# Nanobody mutations against a bacterial RelE/ParE family toxin

The target was a bacterial RelE/ParE family toxin from a type II toxin-antitoxin system.

Target sequence: MKKLTPDVRRKVAAAILTLEEDPRPNGCKKLKDRDGYRIRVGDYRVIYEVFDRQLLVSVIELGHRSDVYD

Starting nanobody, numbered sequentially along the chain: QVQLQESGGGLVQAGGSLRLSCAASGGTISTYAMAWFRQAPGKAREFAAGINSSGDYTDYEDSVKGRFTISRDNAKNTMYLQMNSLKPEDTAVYYCAAIESRRGLFRLLAELYPYWGKGTQVTVSS

Co-folded model of the target and the binder:
Amino acid sequence: MKKLTPDVRRKVAAAILTLEEDPRPNGCKKLKDRDGYRIRVGDYRVIYEVFDRQLLVSVIELGHRSDVYD
Amino acid sequence: QVQLQESGGGLVQAGGSLRLSCAASGGTISTYAMAWFRQAPGKAREFAAGINSSGDYTDYEDSVKGRFTISRDNAKNTMYLQMNSLKPEDTAVYYCAAIESRRGLFRLLAELYPYWGKGTQVTVSS
């Protein structure tokens, strides 16, 4: 796994915080072959799961756009 | 900026128990999701346990579930990891990590946490 620059980590963290309020924002896509969703942050894709009843979000994968295909 | 400091590590025989603490300063943990990670020699740092900011939801790596308990005491600004029934494979440096969260985060990939302690060594002898 490629280490994130501080700038990218901050941007990804900010996007994840937004998911707490709106777990299915514009631009999110439901994954085809597994549970969960993805959003884009720059050249990275954030793969996350949503637990609607508990109002929780778990981030389960982070990949560079060229490395992550679903 | 929150600063984290672990304590409570040490040498213990298999079957024993330890309680790790992660004391925070420079901010209150009440607005942070927190987690314990561990790193055995030659291995990647791996998730062990996580807790959301309110403390009402926790998650554990399968290999520690039932033996480890994460908790938090916001009045003491401290997170804990109670480790029971310790095994030699639990030997690792244990790190606490934190990220600002309103309530919904509880487990993230290691590279997403901006705040980390320096780690505390746990060694479990057979």

All structures and binding effects described here were predicted by computation, and none was measured.

## Ser101Arg and Pro114Asp

Both mutations lay in the binder's CDR3, where Ser101 hydrogen-bonded to target Glu20 and Pro114 grazed target Arg9. Together they made the binder bind worse in the prediction. The mutant could not be placed reliably on the target. Arginine may have been too large for the serine site, but neither mutation was tested alone.

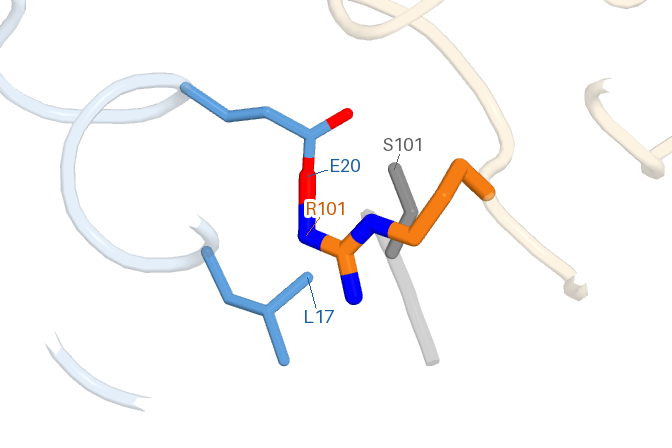
Ser101Arg is shown near target Leu17 and Glu20, with the old side chain gray, the new one orange and target residues blue. Each close-up shows one of several predicted models, with close polar atoms joined by dashes; only those that persist from model to model count as bonds in the text.

## Ser101Ala, Gly104His and Leu112Asn

In CDR3, Ser101 bonded to target Glu20, the Gly104 backbone bonded to target Glu20 and Val57, and Leu112 packed against target Val12, Ile16 and Val59. With these mutations, the complex was predicted to form less readily. No dependable structure emerged. Losing a hydroxyl, glycine's flexibility or a hydrophobic contact could each have contributed.

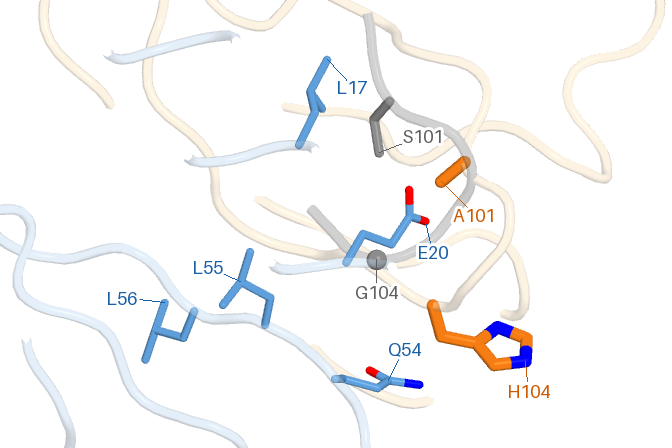
Gly104His and Ser101Ala are shown with target Leu17, Glu20 and Gln54 to Leu56.

## Tyr57Gly, Leu109Pro and Tyr113Trp

Tyr57 in CDR2 rested on target Leu56. In CDR3, Leu109 lay against target Ile60, Glu61 and Leu62, and Tyr113 brushed target Arg9. Adding these mutations was expected to tighten binding, and the mutant became the parent sequence.

Binder Gly57 and Trp113 made no stable contact, while Pro109 packed on target Val59. Binder Asp59 reached target Leu56, Ile99 reached target Leu17, and Arg103 formed a salt bridge with target Glu21. Backbone pairing with target Val57 passed from binder Gly104 to Leu105 and Arg107, and Phe106 moved onto the target helix. This shift of CDR3 along the target strand probably improved the fit, although no single mutation could be credited.

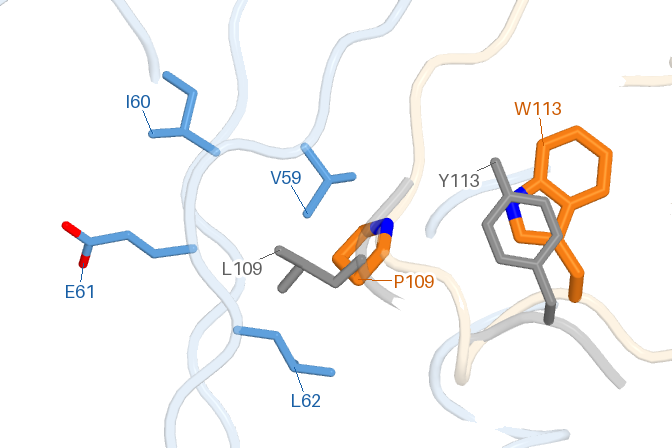
Leu109Pro and Tyr113Trp are shown with target Val59 to Leu62.

## Leu105Met and Leu112Lys

Binder Leu105 paired its backbone with target Leu55 and Val57 and packed on Leu56, while binder Leu112 touched target Val12 and Leu62. The two mutations made predicted binding far worse. The model gave no trustworthy arrangement. A charged lysine plausibly suited the hydrophobic patch poorly, though methionine may also have mattered.

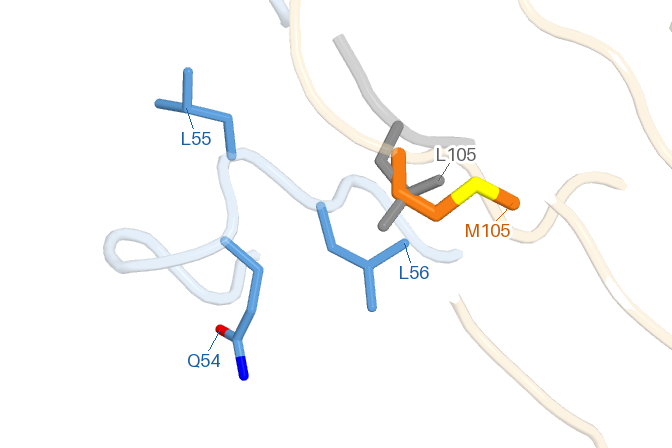
Leu105Met, laid onto the parent's pose, is shown with target Gln54 to Leu56.

## Arg107Trp

Binder Arg107 formed backbone hydrogen bonds with target Val57 and Val59 and lay against Ser58. With tryptophan here, the complex was predicted to form much less readily. Its geometry was unresolved. A bulky, rigid ring may have obstructed the close approach that strand pairing requires.

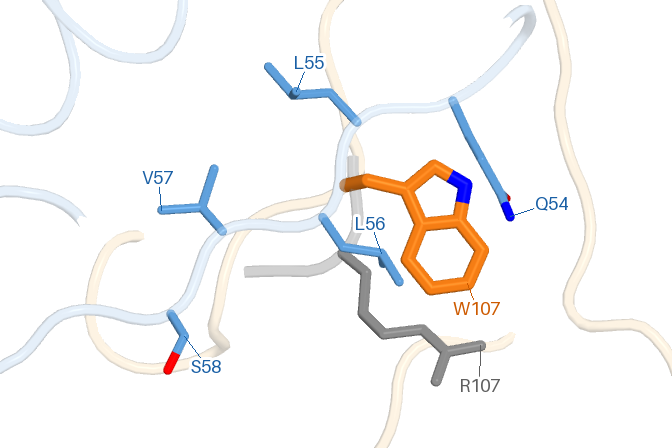
Arg107Trp is shown with target Gln54 to Ser58.

## Ile99Trp, Arg102Asn and Arg107Leu

In CDR3, Ile99 touched target Leu17, Arg102 made a backbone hydrogen bond to target Glu20 and a salt bridge with Glu21, and Arg107 paired with the target strand. Adding the three mutations was expected to weaken binding greatly. No reliable complex was obtained. Crowding at binder position 99, lost charge at 102 and a hydrophobic branch at 107 were all possible causes.

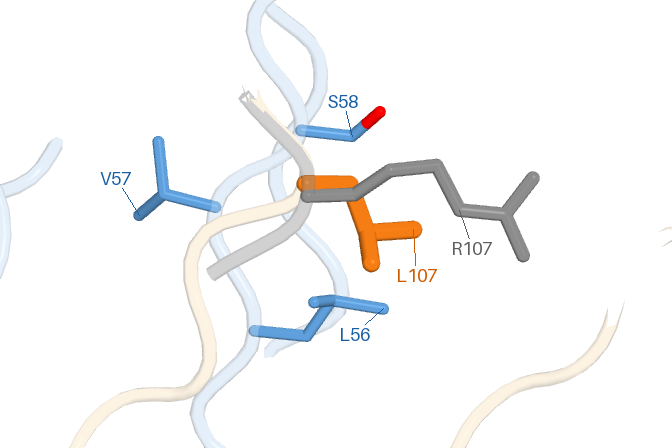
Arg107Leu is shown with target Leu56, Val57 and Ser58.

## Arg103Lys and Leu105Ile

Binder Arg103 formed a salt bridge with target Glu21 and touched Leu55, and binder Leu105 ran along target Leu55 to Val57. These conservative mutations made the modelled binding worse. Lys103 kept the salt bridge but lost target Leu55, Ile105 left the strand for target Glu20, and binder Phe106 lost target Ile16. Branching close to the backbone may have made isoleucine a poor fit, although its effect was not isolated.

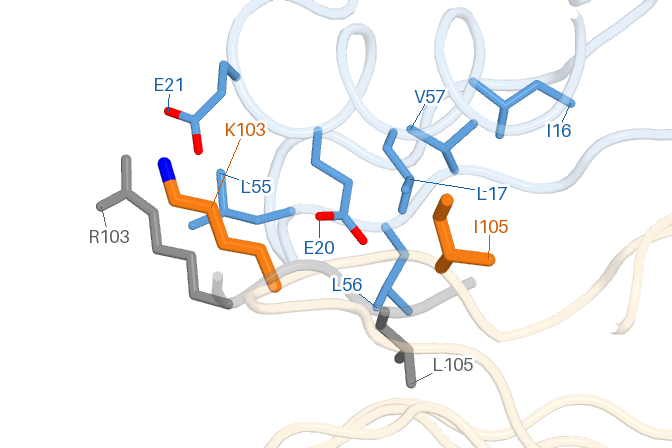
Leu105Ile and Arg103Lys are shown with target Ile16, Glu20, Glu21 and Leu55 to Val57.

## Phe106Trp

Binder Phe106 sat among target Ile16, Leu17, Glu20 and Val57, between helix and strand. With tryptophan in its place, the complex was predicted to form more readily, and this mutant became the parent sequence. Trp106 touched the same residues, so its larger ring probably covered this mostly hydrophobic site more fully.

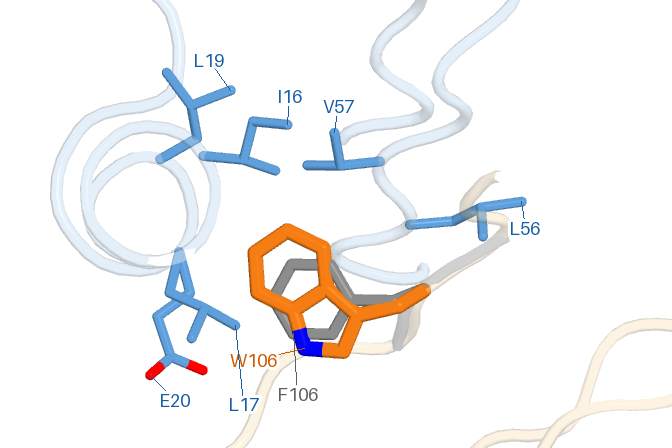
Phe106Trp is shown with target Ile16, Leu17, Glu20 and Val57.

## Arg103Tyr, Trp106Met and Pro114Glu

Binder Arg103 engaged target Glu20, Glu21 and Leu55, Trp106 occupied the site between helix and strand, and Pro114 lightly touched target Arg9. Adding these mutations was expected to make binding much weaker. Tyr103 only skimmed the two glutamates, Met106 moved to target Phe51, Leu56 and Val57, and Glu114 found no lasting partner. Losing both the positive charge and the aromatic anchor probably displaced the loop.

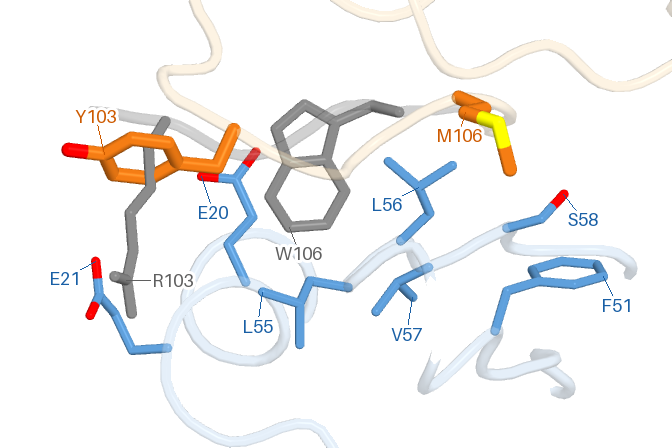
Trp106Met and Arg103Tyr are shown with target Glu20, Glu21, Phe51 and Leu55 to Ser58.

## Ala33Leu

Ala33, in the binder's CDR1, had no stable contact with the target. The mutation made predicted binding far worse. Leu33 also stayed clear of the target, yet binder Asp59 lost target Leu56, and binder Leu105 and Arg107 lost backbone bonds to target Leu55 and Val57, respectively. In this parent, the added bulk may have disturbed CDR3 indirectly.

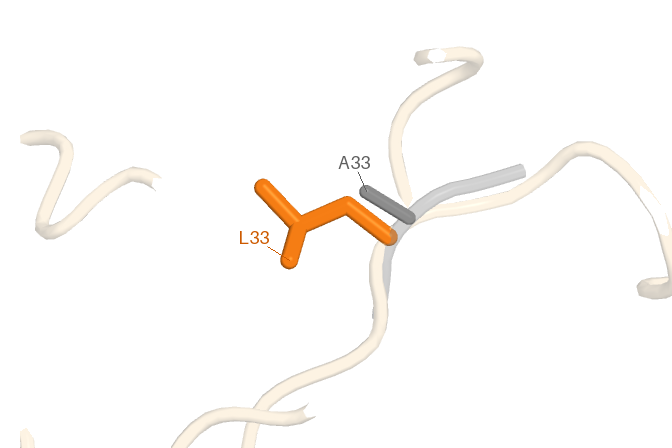
Ala33Leu is shown with no target residue close enough to be drawn.

## Ser101Arg and Leu105Met

Binder Ser101 hydrogen-bonded to target Glu20, and Leu105 paired with the target strand while packing on Leu56. With both replaced, the complex was predicted to form far less readily. The binder had no convincing placement. Both mutations had appeared in earlier unfavorable mutants, suggesting that longer side chains fitted poorly, but neither was isolated.

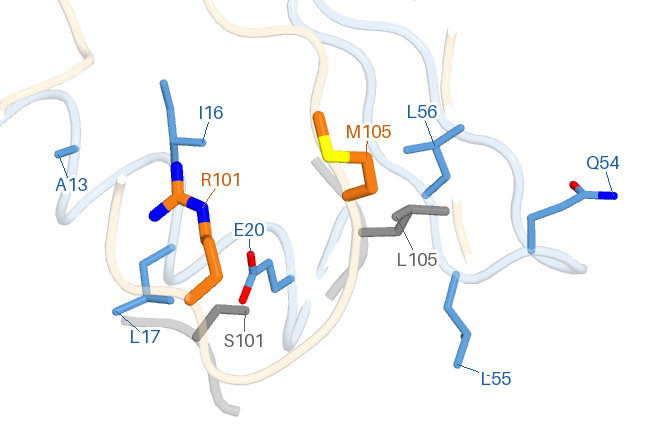
Leu105Met and Ser101Arg are shown with target Leu17, Glu20 and Gln54 to Leu56.

## Gly104Arg, Leu105His and Leu108Tyr

In CDR3, the Gly104 backbone bonded to target Glu20, Leu105 lay along the target strand, and Leu108 touched target Val59. Adding these mutations was expected to weaken binding sharply. The bound arrangement remained uncertain. Larger, more polar residues may have crowded the turn and spoiled hydrophobic packing on the strand.

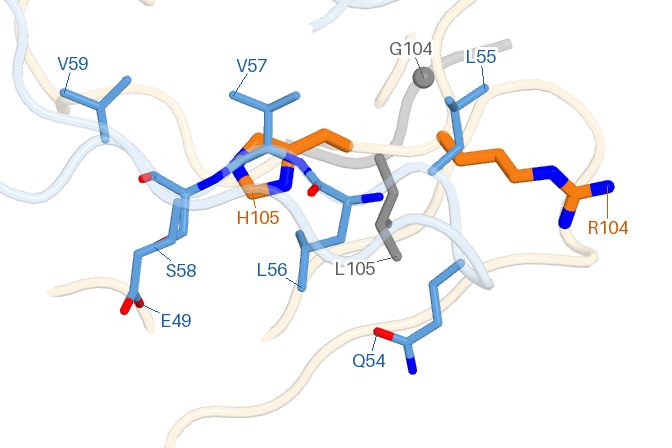
Leu105His and Gly104Arg, laid onto the parent's pose, are shown with target Glu49 and Gln54 to Val59.

## Arg103Lys, Pro109Ile and Trp113Tyr

Binder Arg103 contacted target Glu20, Glu21 and Leu55, Pro109 rested on target Val59, and Trp113 had no steady partner. These mutations made the computed binding far worse. Lys103 kept only a backbone bond to target Glu20, Tyr113 made no stable contact, and Ile109 paired with target Val59 and packed on Ile60 to Leu62. Binder Gly104 again bonded to target Val57, so the loop appeared to have slipped back toward its starting alignment, perhaps because proline no longer restrained it.

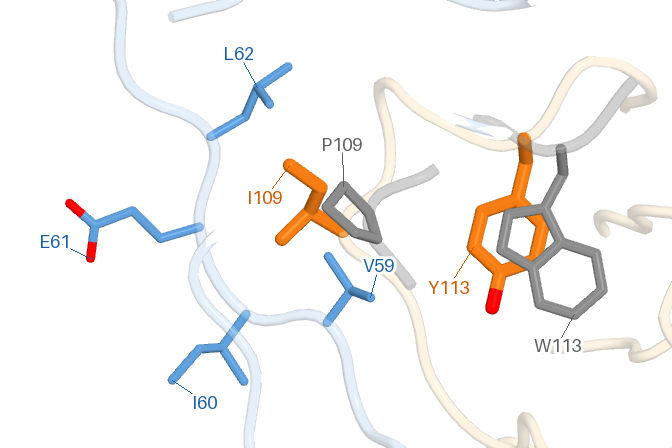
Pro109Ile and Trp113Tyr are shown with target Val59 to Leu62.

## Asp59Thr and Arg107Gln

Asp59 in CDR2 touched target Leu56, while Arg107 in CDR3 paired with target Val57 and Val59 and lay against Ser58. With these mutations, the complex was predicted to form more readily, and the mutant became the parent sequence. Both new residues kept the old contacts. Uncharged threonine may have been a better neighbor for leucine, and flexible, polar glutamine preserved the strand pairing, but their contributions were not separated.

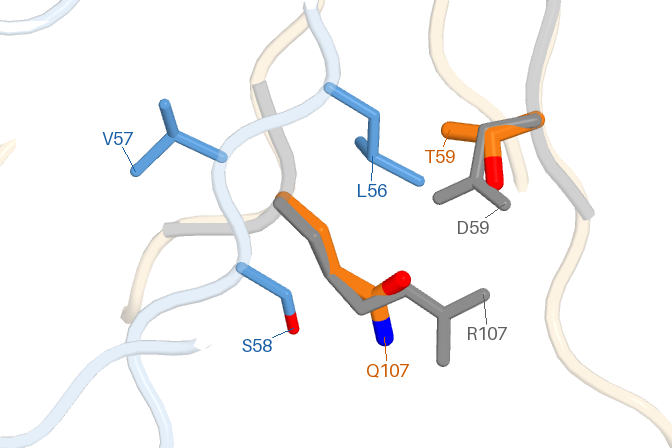
Arg107Gln and Asp59Thr are shown with target Leu56, Val57 and Ser58.

## Ala33Leu, Trp106Phe and Gln107Arg

Binder Ala33 lay away from the target, Trp106 sat between the target helix and strand, and Gln107 paired with that strand. Adding these mutations was expected to tighten binding, and they were carried into the parent sequence.

Phe106 and Arg107 kept the same contacts, and Leu33 made none. Binder Ser101 traded its bond to target Glu20 for packing on Leu17, and binder Arg102 and Arg103 each lost a hydrogen bond to target Glu20. The contacts did not explain the gain. This mutant differed from the unfavorable Ala33Leu single mutant only by Thr59 and Phe106, suggesting that Leu33's effect depended on one or both.

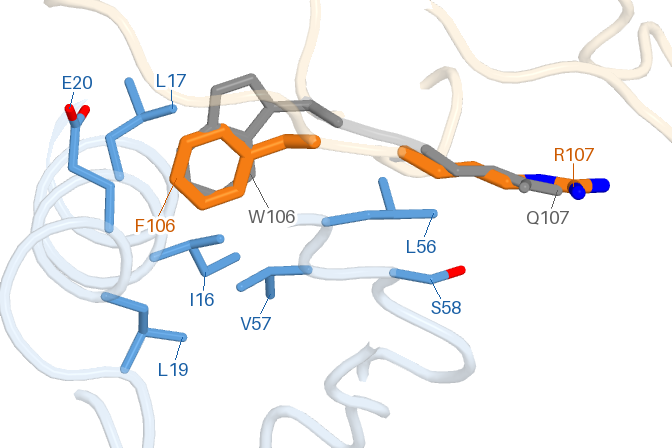
Trp106Phe and Gln107Arg are shown with target Ile16, Leu17, Glu20 and Leu56 to Ser58.

## Glu111Leu and Trp113Tyr

In CDR3, Glu111 grazed target Met1, Leu4, Arg9 and Leu62, and Trp113 grazed target Arg9. The mutations made predicted binding far worse. Leu111 only brushed target Lys2, Leu4 and Arg9, and Tyr113 had no stable contact. Binder Thr59 and Leu105 lost target Leu56, while Gly104 returned to target Val57. Both mutants carrying Trp113Tyr thus reverted toward the starting alignment, hinting that tryptophan supported the loop's shape.

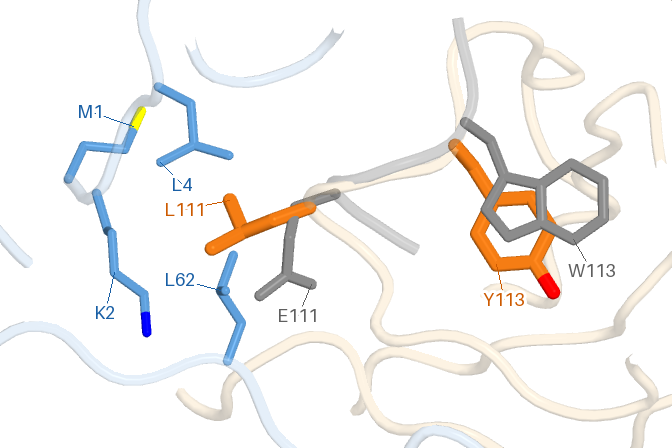
Glu111Leu and Trp113Tyr are shown with target Met1, Lys2, Leu4 and Leu62.

## What the predictions favored

The best design carried Ala33Leu, Tyr57Gly, Asp59Thr, Leu109Pro and Tyr113Trp. It had a confidently modelled interface and was predicted to bind far better than the starting nanobody.

Final sequence: QVQLQESGGGLVQAGGSLRLSCAASGGTISTYLMAWFRQAPGKAREFAAGINSSGDGTTYEDSVKGRFTISRDNAKNTMYLQMNSLKPEDTAVYYCAAIESRRGLFRLPAELWPYWGKGTQVTVSS

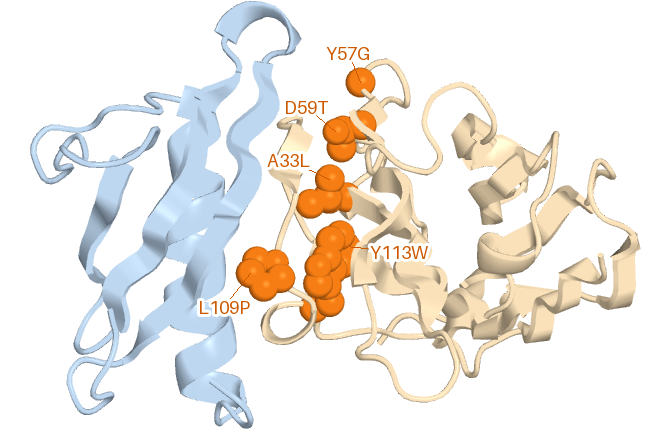
The final complex is shown with the target pale blue, the binder pale orange and side chains differing from the start as orange spheres.

The predictions favored a CDR3 that paired with target Val57 and Val59 through the backbones of binder residues 105 and 107. Leucine suited position 105, and a flexible polar residue, arginine or glutamine, suited 107. An aromatic ring at binder position 106 filled the site formed by target Ile16, Leu17, Glu20 and Val57. Binder Arg102 supplied a positive charge for target Glu21, while the backbones of Arg103 and Gly104 bonded to target Glu20.

Around this core, the favored packing placed binder Thr59 on target Leu56, Ile99 and Ser101 on target Leu17, Pro109 on target Val59, and Leu112 on target Val12 and Leu62.

The clearest binder mutation to avoid was tryptophan at 107, and leucine at 33 was favorable only alongside other changes. Replacing Ser101, Arg103, Gly104 or Leu105, making position 112 polar, or reverting Trp113 also accompanied weaker predicted binding, though only in combined mutants. Overall, the predictions favored holding CDR3 in its shifted alignment, including through residues that scarcely touched the target.